The starting design is a 74-residue minibinder that rests its fourth and fifth helices against a bacterial DUF2188 domain-containing protein.

Starting binder: NFLERYGFSPSAGELKRMLKEDPEELMRRLRAAGITSPRDADLMTDAFISIMAKAGEPVDEVVDFASEFNRAIS

Target: MARRGVYHITPNSGGGWDVKKEGNQRASGHFDRKSDAISRGKGLAKNQPLGQIKIHGQDGKIQTEHTYKKDPYPPKG

In silico complex, binder last:
């Protein structure tokens, strides 16, 4: 069973927003604007066989999450 | 609530309608209300996501709107 590649969009105490993969110590990216961080996290999650984003609010609490699943059976010639 | 400071507290249905029908008018109203800095735009985005998520609505349109709004105030 494949594990989810989970990316969090979290506020940074020094300003801006971090994109961080669950289980990693370092952020995958830092962005001044929340919309840019969400777009990056979405792109990273879509590249996982089973990916997820978790979007946090300014208070640090999760607002929503979305799961992306790659097609495991693409057409093959 | 961040949006209450600007006299703007839409329901999820109202927000969804504004985003679909006239997003440029929504941008004008938000700027006229004083949401003109990148930090305030992020707080607005945060609040809009919360509104839609609590109602069980997708947040993709909010994120797209926020990207366009951020370009407009740059």
């Amino acid at each position: 069973m494949a594990r989810r590649g989970v990316y969090h969009i979290t506020p940074n105490s020094g300003g801006g927003w971090d994109v961080k993969k669950e289980g990693n110590q370092r952020a995958s990216g830092h962005f001044d604007r929340k919309s840019d961080a969400i777009s990056r996290g979405k792109g990273l999650a879509k590249n996982q066989p089973l990916g997820q984003i978790k979007i946090h609010g300014q208070d640090g609490k999760i607002q929503t999450e979305h799961t992306y699943k790659k097609d495991p059976y693409p057409p093959k010639g | 609530n961040f949006l209450e400071r600007y006299g703007f507290s839409p329901s999820a249905g109202e927000l969804k309608r504004m985003l679909k029908e006239d997003p440029e008018e929504l941008m004008r109203r938000l700027r006229a209300a004083g949401i003109t800095s990148p930090r305030d735009a992020d707080l607005m985005t945060d609040a809009f996501i919360s509104i839609m998520a609590k109602a069980g609505e997708p947040v993709d349109e909010v994120v797209d709107f926020a990207s366009e709004f951020n370009r407009a105030i740059s």

All structures and binding effects here come from predicted complexes and the scoring of their interfaces, not from measurement.

On binder helix 4, D42 and D46 make polar contacts around target K34, and I49 lies against target K34 and Q63. On helix 5, V59 meets target T64, V63 meets target S35 and I38, and N70 reaches target R33 and S35. Each mutant is made from and compared with the best design so far, called the parent.

## Mutant 1

Q: Binder S67, on helix 5, only grazes target S35. What does S67->K do?

A: Computed binding goes up, and this mutant becomes the parent. The lysine hydrogen-bonds to target S39, probably because its long side chain spans a gap that serine cannot.

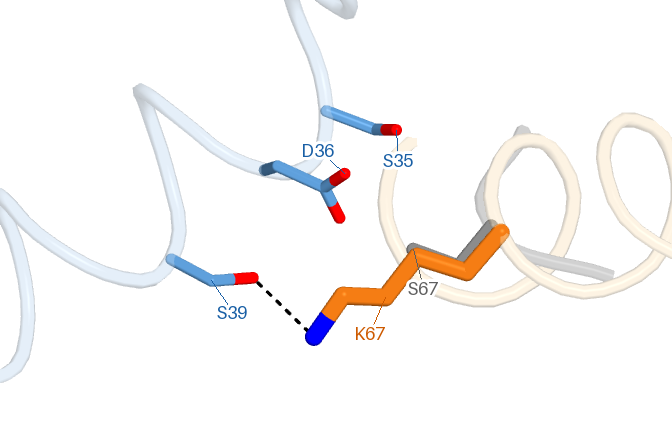
S67->K, with the old side chain in gray, the new one in orange, and target S35, D36 and S39 in blue. The close-ups each come from a single predicted structure, whose polar contacts are dashed; the text counts only contacts that most of the models share.

## Mutant 2

Q: On binder helix 4, R39 brushes target R33, while D46 forms a salt bridge with target K34, touches G57 and hydrogen-bonds to Q58 and Q63. How do R39->K and D46->E fare together?

A: The predicted effect is negative. K39 has no lasting contact, E46 keeps only the salt bridge, and binder D42 loses its hydrogen bonds, although K67 gains some packing. Glutamate's extra carbon may displace a closely fitted polar network, but R39->K could share the blame.

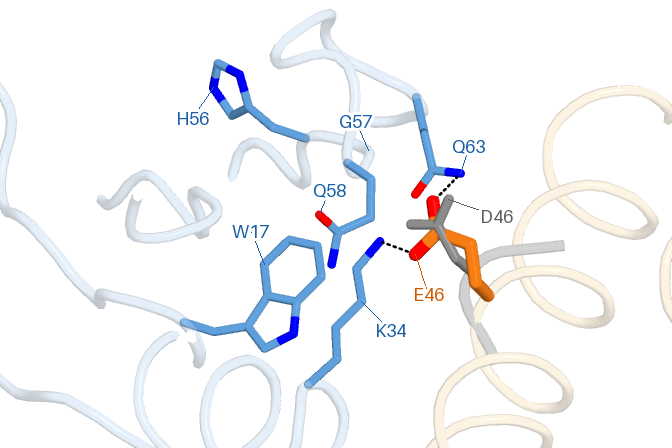
D46->E among target W17, K34, G57, Q58 and Q63.

## Mutant 3

Q: Neither L43 on binder helix 4 nor E61 on helix 5 has a steady hold on the target. What follows from L43->R with E61->R?

A: The mutant is superior by the score, and both substitutions are carried forward. Neither arginine settles against the target, though binder D46 gains a further hydrogen bond to target Q63. The effect may be indirect, and the contacts do not show which substitution matters.

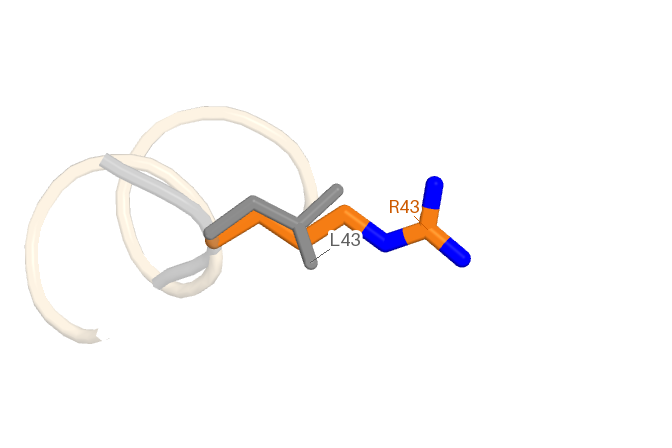
L43->R, with no target residue near enough to draw.

## Mutant 4

Q: Binder D42 hydrogen-bonds to target W17 and the K34 backbone and rests against R33 and K34, while I51, also on helix 4, has no regular target partner. What about D42->N with I51->V?

A: Computed binding goes down. N42 bonds to the backbones of target D32 and K34 but no longer to W17. V51 stays off the target, and binder A53 loses its contact with target T64. Aspartate's charged oxygens probably accept hydrogen bonds better here than a neutral amide, though I51->V is not tested separately.

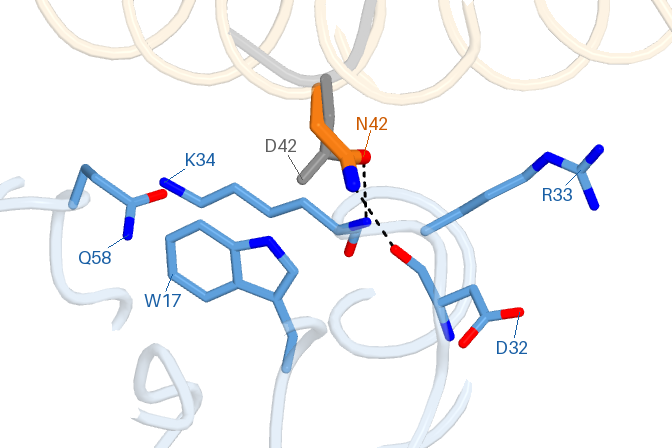
D42->N beside target W17, D32, R33 and K34.

## Mutant 5

Q: Binder D46 engages target K34, G57, Q58 and Q63, and binder V63 sits against target S35 and I38. What happens with D46->S and V63->M?

A: The predicted effect is strongly negative, and no reliable binding arrangement emerges. Serine cannot make the salt bridge, and methionine may be too long for the valine's place. Either could be responsible.

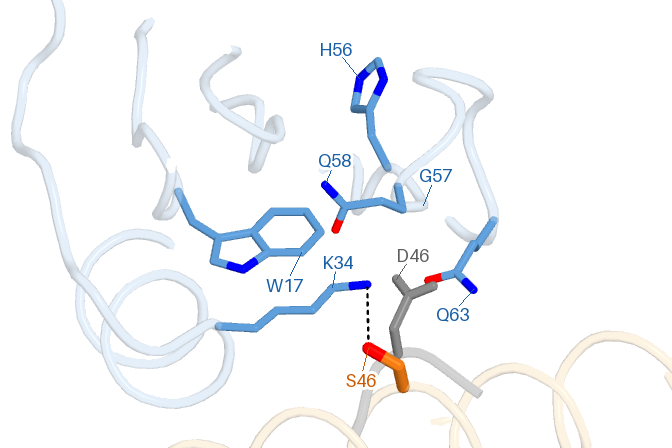
D46->S near target K34, G57, Q58 and Q63.

## Mutant 6

Q: A53 on binder helix 4 touches target T64, and N70 on helix 5 lies against target R33 and hydrogen-bonds to S35. What do A53->H and N70->E bring?

A: This mutant is far inferior by the score, even though H53 adds hydrogen bonds to target T64 and the Q63 backbone. E70 keeps the asparagine's contacts but puts a negative charge near target D36. Binder D46 also parts from target G57, and I49 from target K34. Charge repulsion, crowding by histidine, or both may outweigh the added bonds.

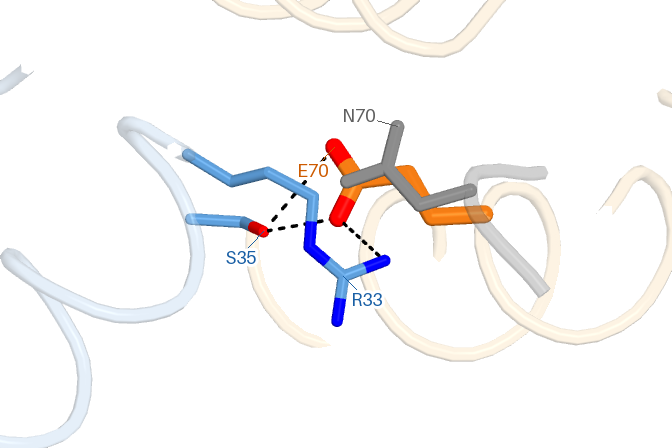
N70->E with target R33 and S35.

## Mutant 7

Q: Binder V63 nestles against S35 and I38 on the target's helix. What is the effect of V63->Y alone?

A: Computed binding goes down sharply. The tyrosine reaches target I38, I55 and H66, hydrogen-bonding to the last, but binder D46, I49 and A53 each lose a contact. The large ring seems to make room for itself at the expense of helix 4.

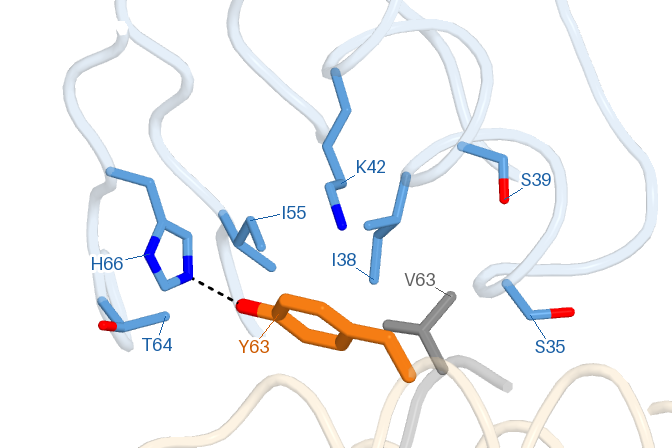
V63->Y amid target S35, I38, I55 and H66.

## Mutant 8

Q: Starting from that same valine, against target S35 and I38, how does V63->Q compare?

A: Computed binding is essentially unchanged, so the parent stays. The glutamine keeps both packing contacts and hydrogen-bonds to target S39 and the S35 backbone. However, binder A53 leaves target T64, and binder D60 loses a salt bridge with target K42. Gains and losses plausibly cancel.

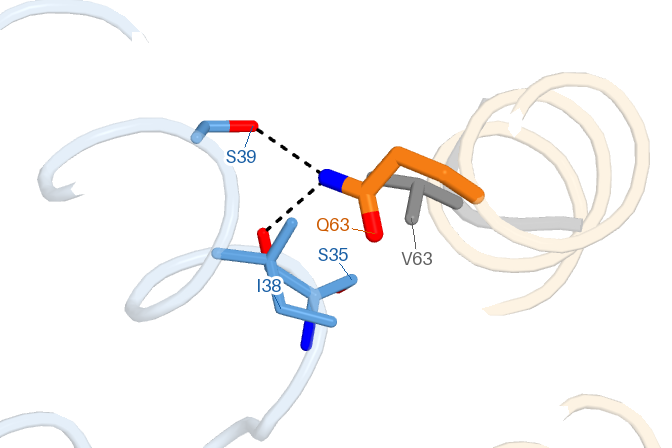
V63->Q next to target S35, I38 and S39.

## Mutant 9

Q: On binder helix 5, D60 pairs with target K42 and K67 hydrogen-bonds to target S39. What comes of D60->E with K67->Y?

A: The predicted effect is large and negative. E60 loses the salt bridge, Y67 merely skims target S35 and D36, and binder I49 and A53 lose some packing. Giving up both polar links probably loosens the helix, though the cost cannot be divided between them.

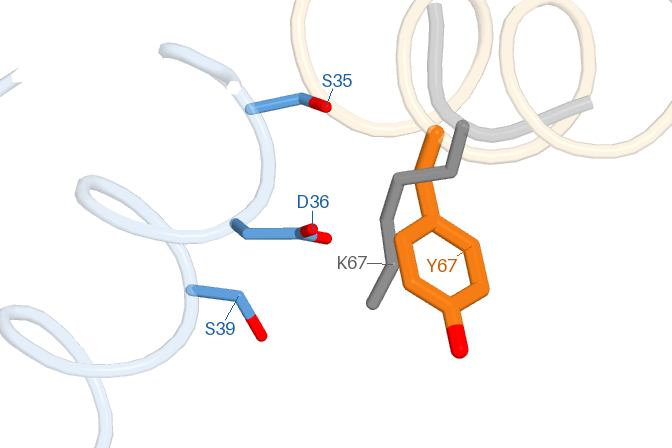
K67->Y alongside target S35, D36 and S39.

## Mutant 10

Q: Binder I49, on helix 4, lies against target K34 and Q63. What does I49->Y change?

A: Computed binding goes down steeply, and the binder can no longer be placed with confidence. A likely reading is that a compact aliphatic side chain fits this spot and a long aromatic one does not.

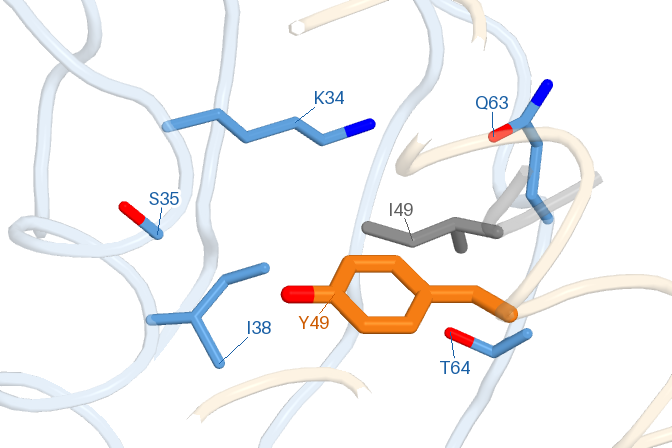
I49->Y with target K34, I38, Q63 and T64.

## Mutant 11

Q: Binder D42 hydrogen-bonds to target W17 and the K34 backbone, next to R33. How does D42->Q fare alone?

A: By the score it is far inferior, with no dependable docking. Glutamine removes the charge and adds length. Together with the earlier asparagine mutant, this suggests that the site prefers a short acid.

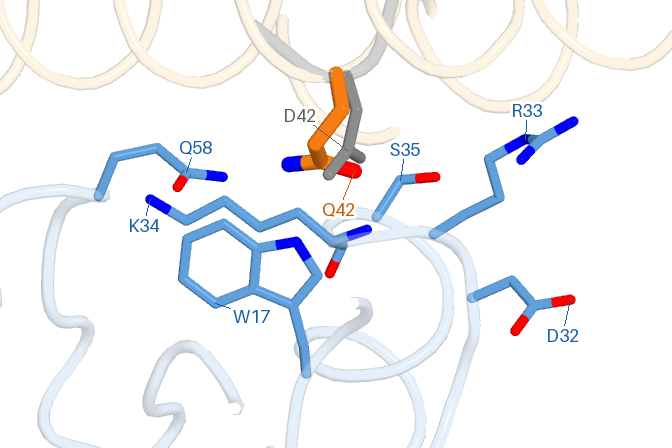
D42->Q laid onto the parent's pose, near target W17, R33 and K34.

## Mutant 12

Q: Binder D46 holds the salt bridge to target K34, while A66 on helix 5 scarcely reaches target S35. What results from D46->L and A66->K?

A: The predicted effect is heavily negative, and the modelled complex is uncertain. Leucine resembles aspartate in shape, but its side chain can neither pair with a charge nor hydrogen-bond. That may be explanation enough, though lysine could also crowd position 66.

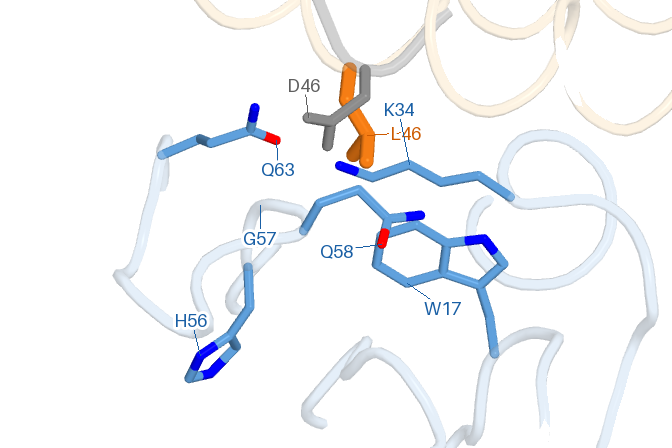
D46->L placed on the parent's pose, with target K34, G57, Q58 and Q63.

## Mutant 13

Q: Binder D46 links target K34 with the loop at G57 and Q58. What if D46->Q is the only substitution?

A: Computed binding goes far down, leaving no convincing placement. Here the loss belongs to position 46 alone. Glutamine can still hydrogen-bond, so polarity seems insufficient without aspartate's charge and short reach.

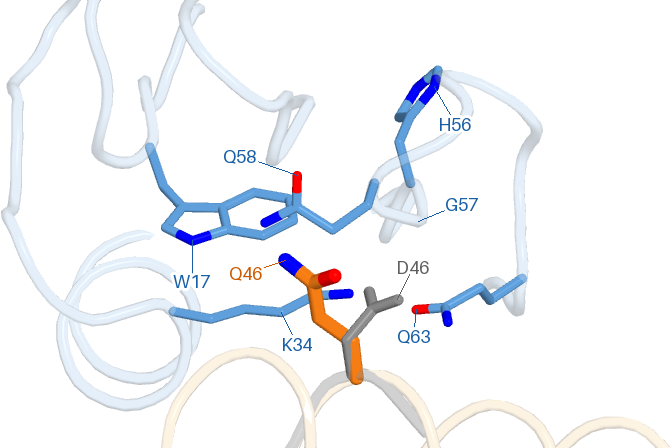
D46->Q overlaid on the parent's pose, beside target K34, G57, Q58 and Q63.

## Mutant 14

Q: Binder D46 and I49, a helical turn apart, both contact target K34 and Q63. What does D46->Q do when joined by I49->Q?

A: The pair is greatly inferior by the score and yields no trustworthy complex. Since D46->Q causes a large drop alone, this says little about I49->Q except that it offers no rescue.

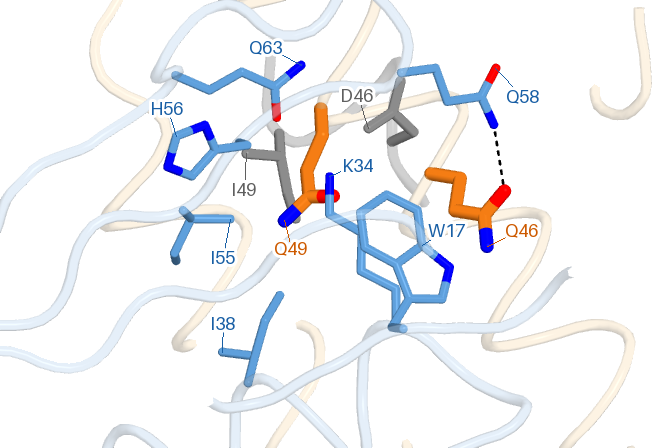
D46->Q and I49->Q among target K34, I38, Q58 and Q63.

## Mutant 15

Q: Binder D46 pairs with target K34, and binder K67 bonds to target S39. How do D46->Y and K67->S turn out?

A: A strongly negative effect is predicted, and the binder's position is unresolved. Tyrosine probably overfills the aspartate's site while removing its charge, and serine at 67 reverses an earlier favorable substitution.

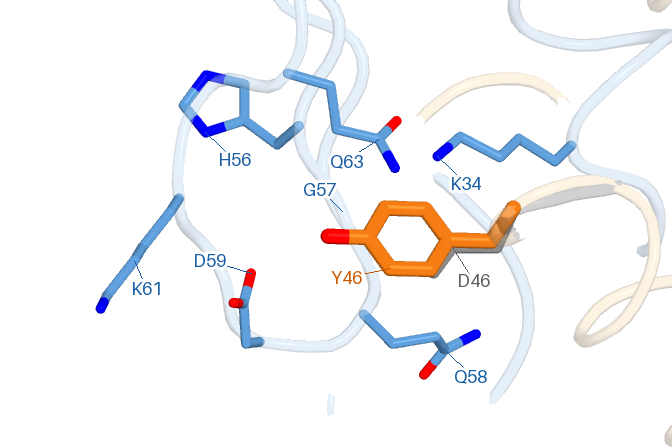
D46->Y set onto the parent's pose, near target K34, Q58, D59, K61 and Q63.

## Mutant 16

Q: Target K34 meets the charge of binder D46 and the hydrocarbon of binder I49. What happens when D46->L and I49->E swap those characters?

A: Computed binding goes down by a wide margin, with no clear binding mode. An acid at 49 apparently cannot stand in for the one at 46, perhaps because it is poorly placed to reach the target's loop.

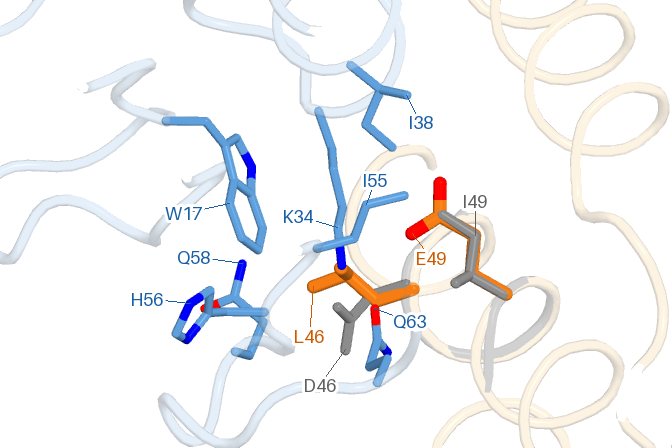
D46->L and I49->E laid onto the parent's pose, with target K34, I38, Q58 and Q63.

## Mutant 17

Q: Binder D46 sits by target K34 and Q58, and binder V63 by target S35 and I38. What do D46->M and V63->F produce?

A: The mutant is far inferior by the score, and its docking is unreliable. Both substitutions are plausible causes: methionine removes the charge at 46, and phenylalanine brings nearly the bulk of tyrosine to 63.

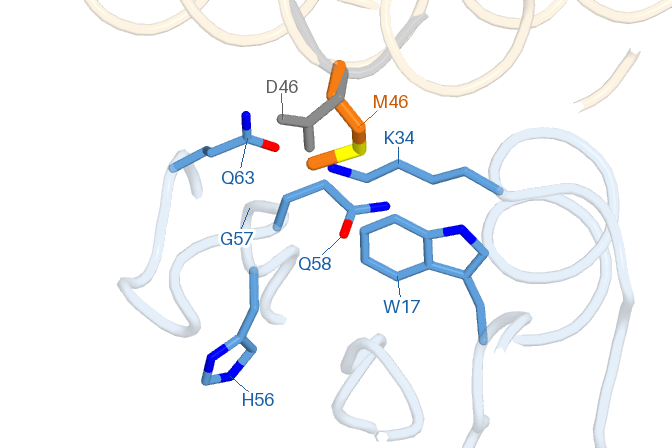
D46->M superimposed on the parent's pose, by target K34, G57, Q58 and Q63.

## Mutant 18

Q: On binder helix 5, N70 touches target R33 and hydrogen-bonds to S35, while R71 has no persistent target contact. What follows from N70->A with R71->K?

A: Computed binding goes up, and both substitutions are kept. A70 still touches target R33 but gives up the hydrogen bond, K71 stays free of the target, and binder K67 now rests on target S35. Alanine may stabilize the helix or let it sit closer, though neither substitution is tested alone.

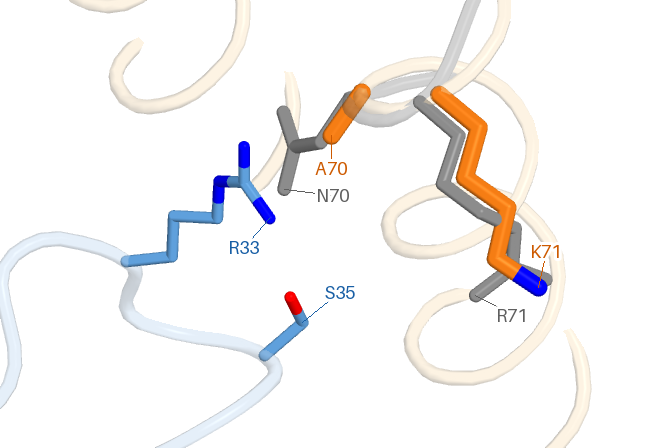
N70->A and R71->K with target R33 and S35.

## The resulting design

The best design overall carries L43->R, E61->R, S67->K, N70->A and R71->K. It is far superior to the start by the score, and its interface is predicted with confidence.

Final binder: NFLERYGFSPSAGELKRMLKEDPEELMRRLRAAGITSPRDADRMTDAFISIMAKAGEPVDRVVDFAKEFAKAIS

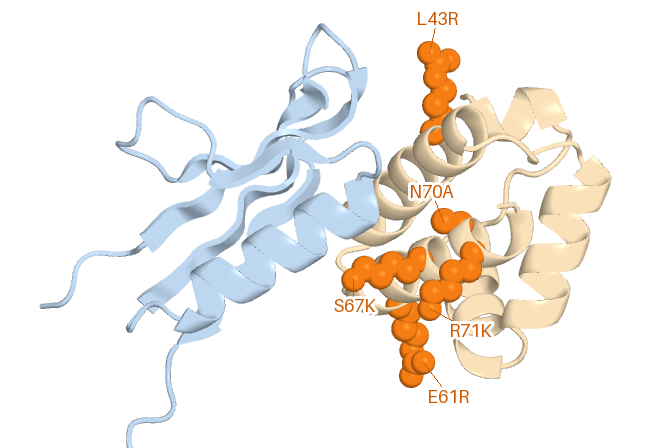
The whole final complex, with the target in pale blue, the binder in pale orange and the side chains that differ from the start as orange spheres.

On binder helix 4, the predictions favor short acids around target K34. D42 bonds to that residue's backbone and to target W17, while D46 pairs with its charge and bonds to target Q58 and Q63. Every mutant that replaces either aspartate scores lower, including one with glutamate at 46.

Nearby, the favored design packs with compact nonpolar side chains: I49 against target K34 and Q63, A53 and V59 against target T64, and V63 against target S35 and I38, where glutamine is also tolerated. Helix 5 does best with a lysine at 67 that reaches target S39, and alanine suffices at 70. D60, which can pair with target K42, seems worth keeping. The arginines at 43 and 61 are favored as a pair, without steady target contacts.

The predictions argue against lengthening or neutralizing binder D42 and D46, and against aromatic bulk at 49 or 63. Less certainly, because the substitutions come in pairs, they also disfavor histidine at 53, tyrosine at 67 and an acid at 70 beside target D36. New hydrogen bonds bring no predicted gain in the mutants where they come at the cost of existing packing.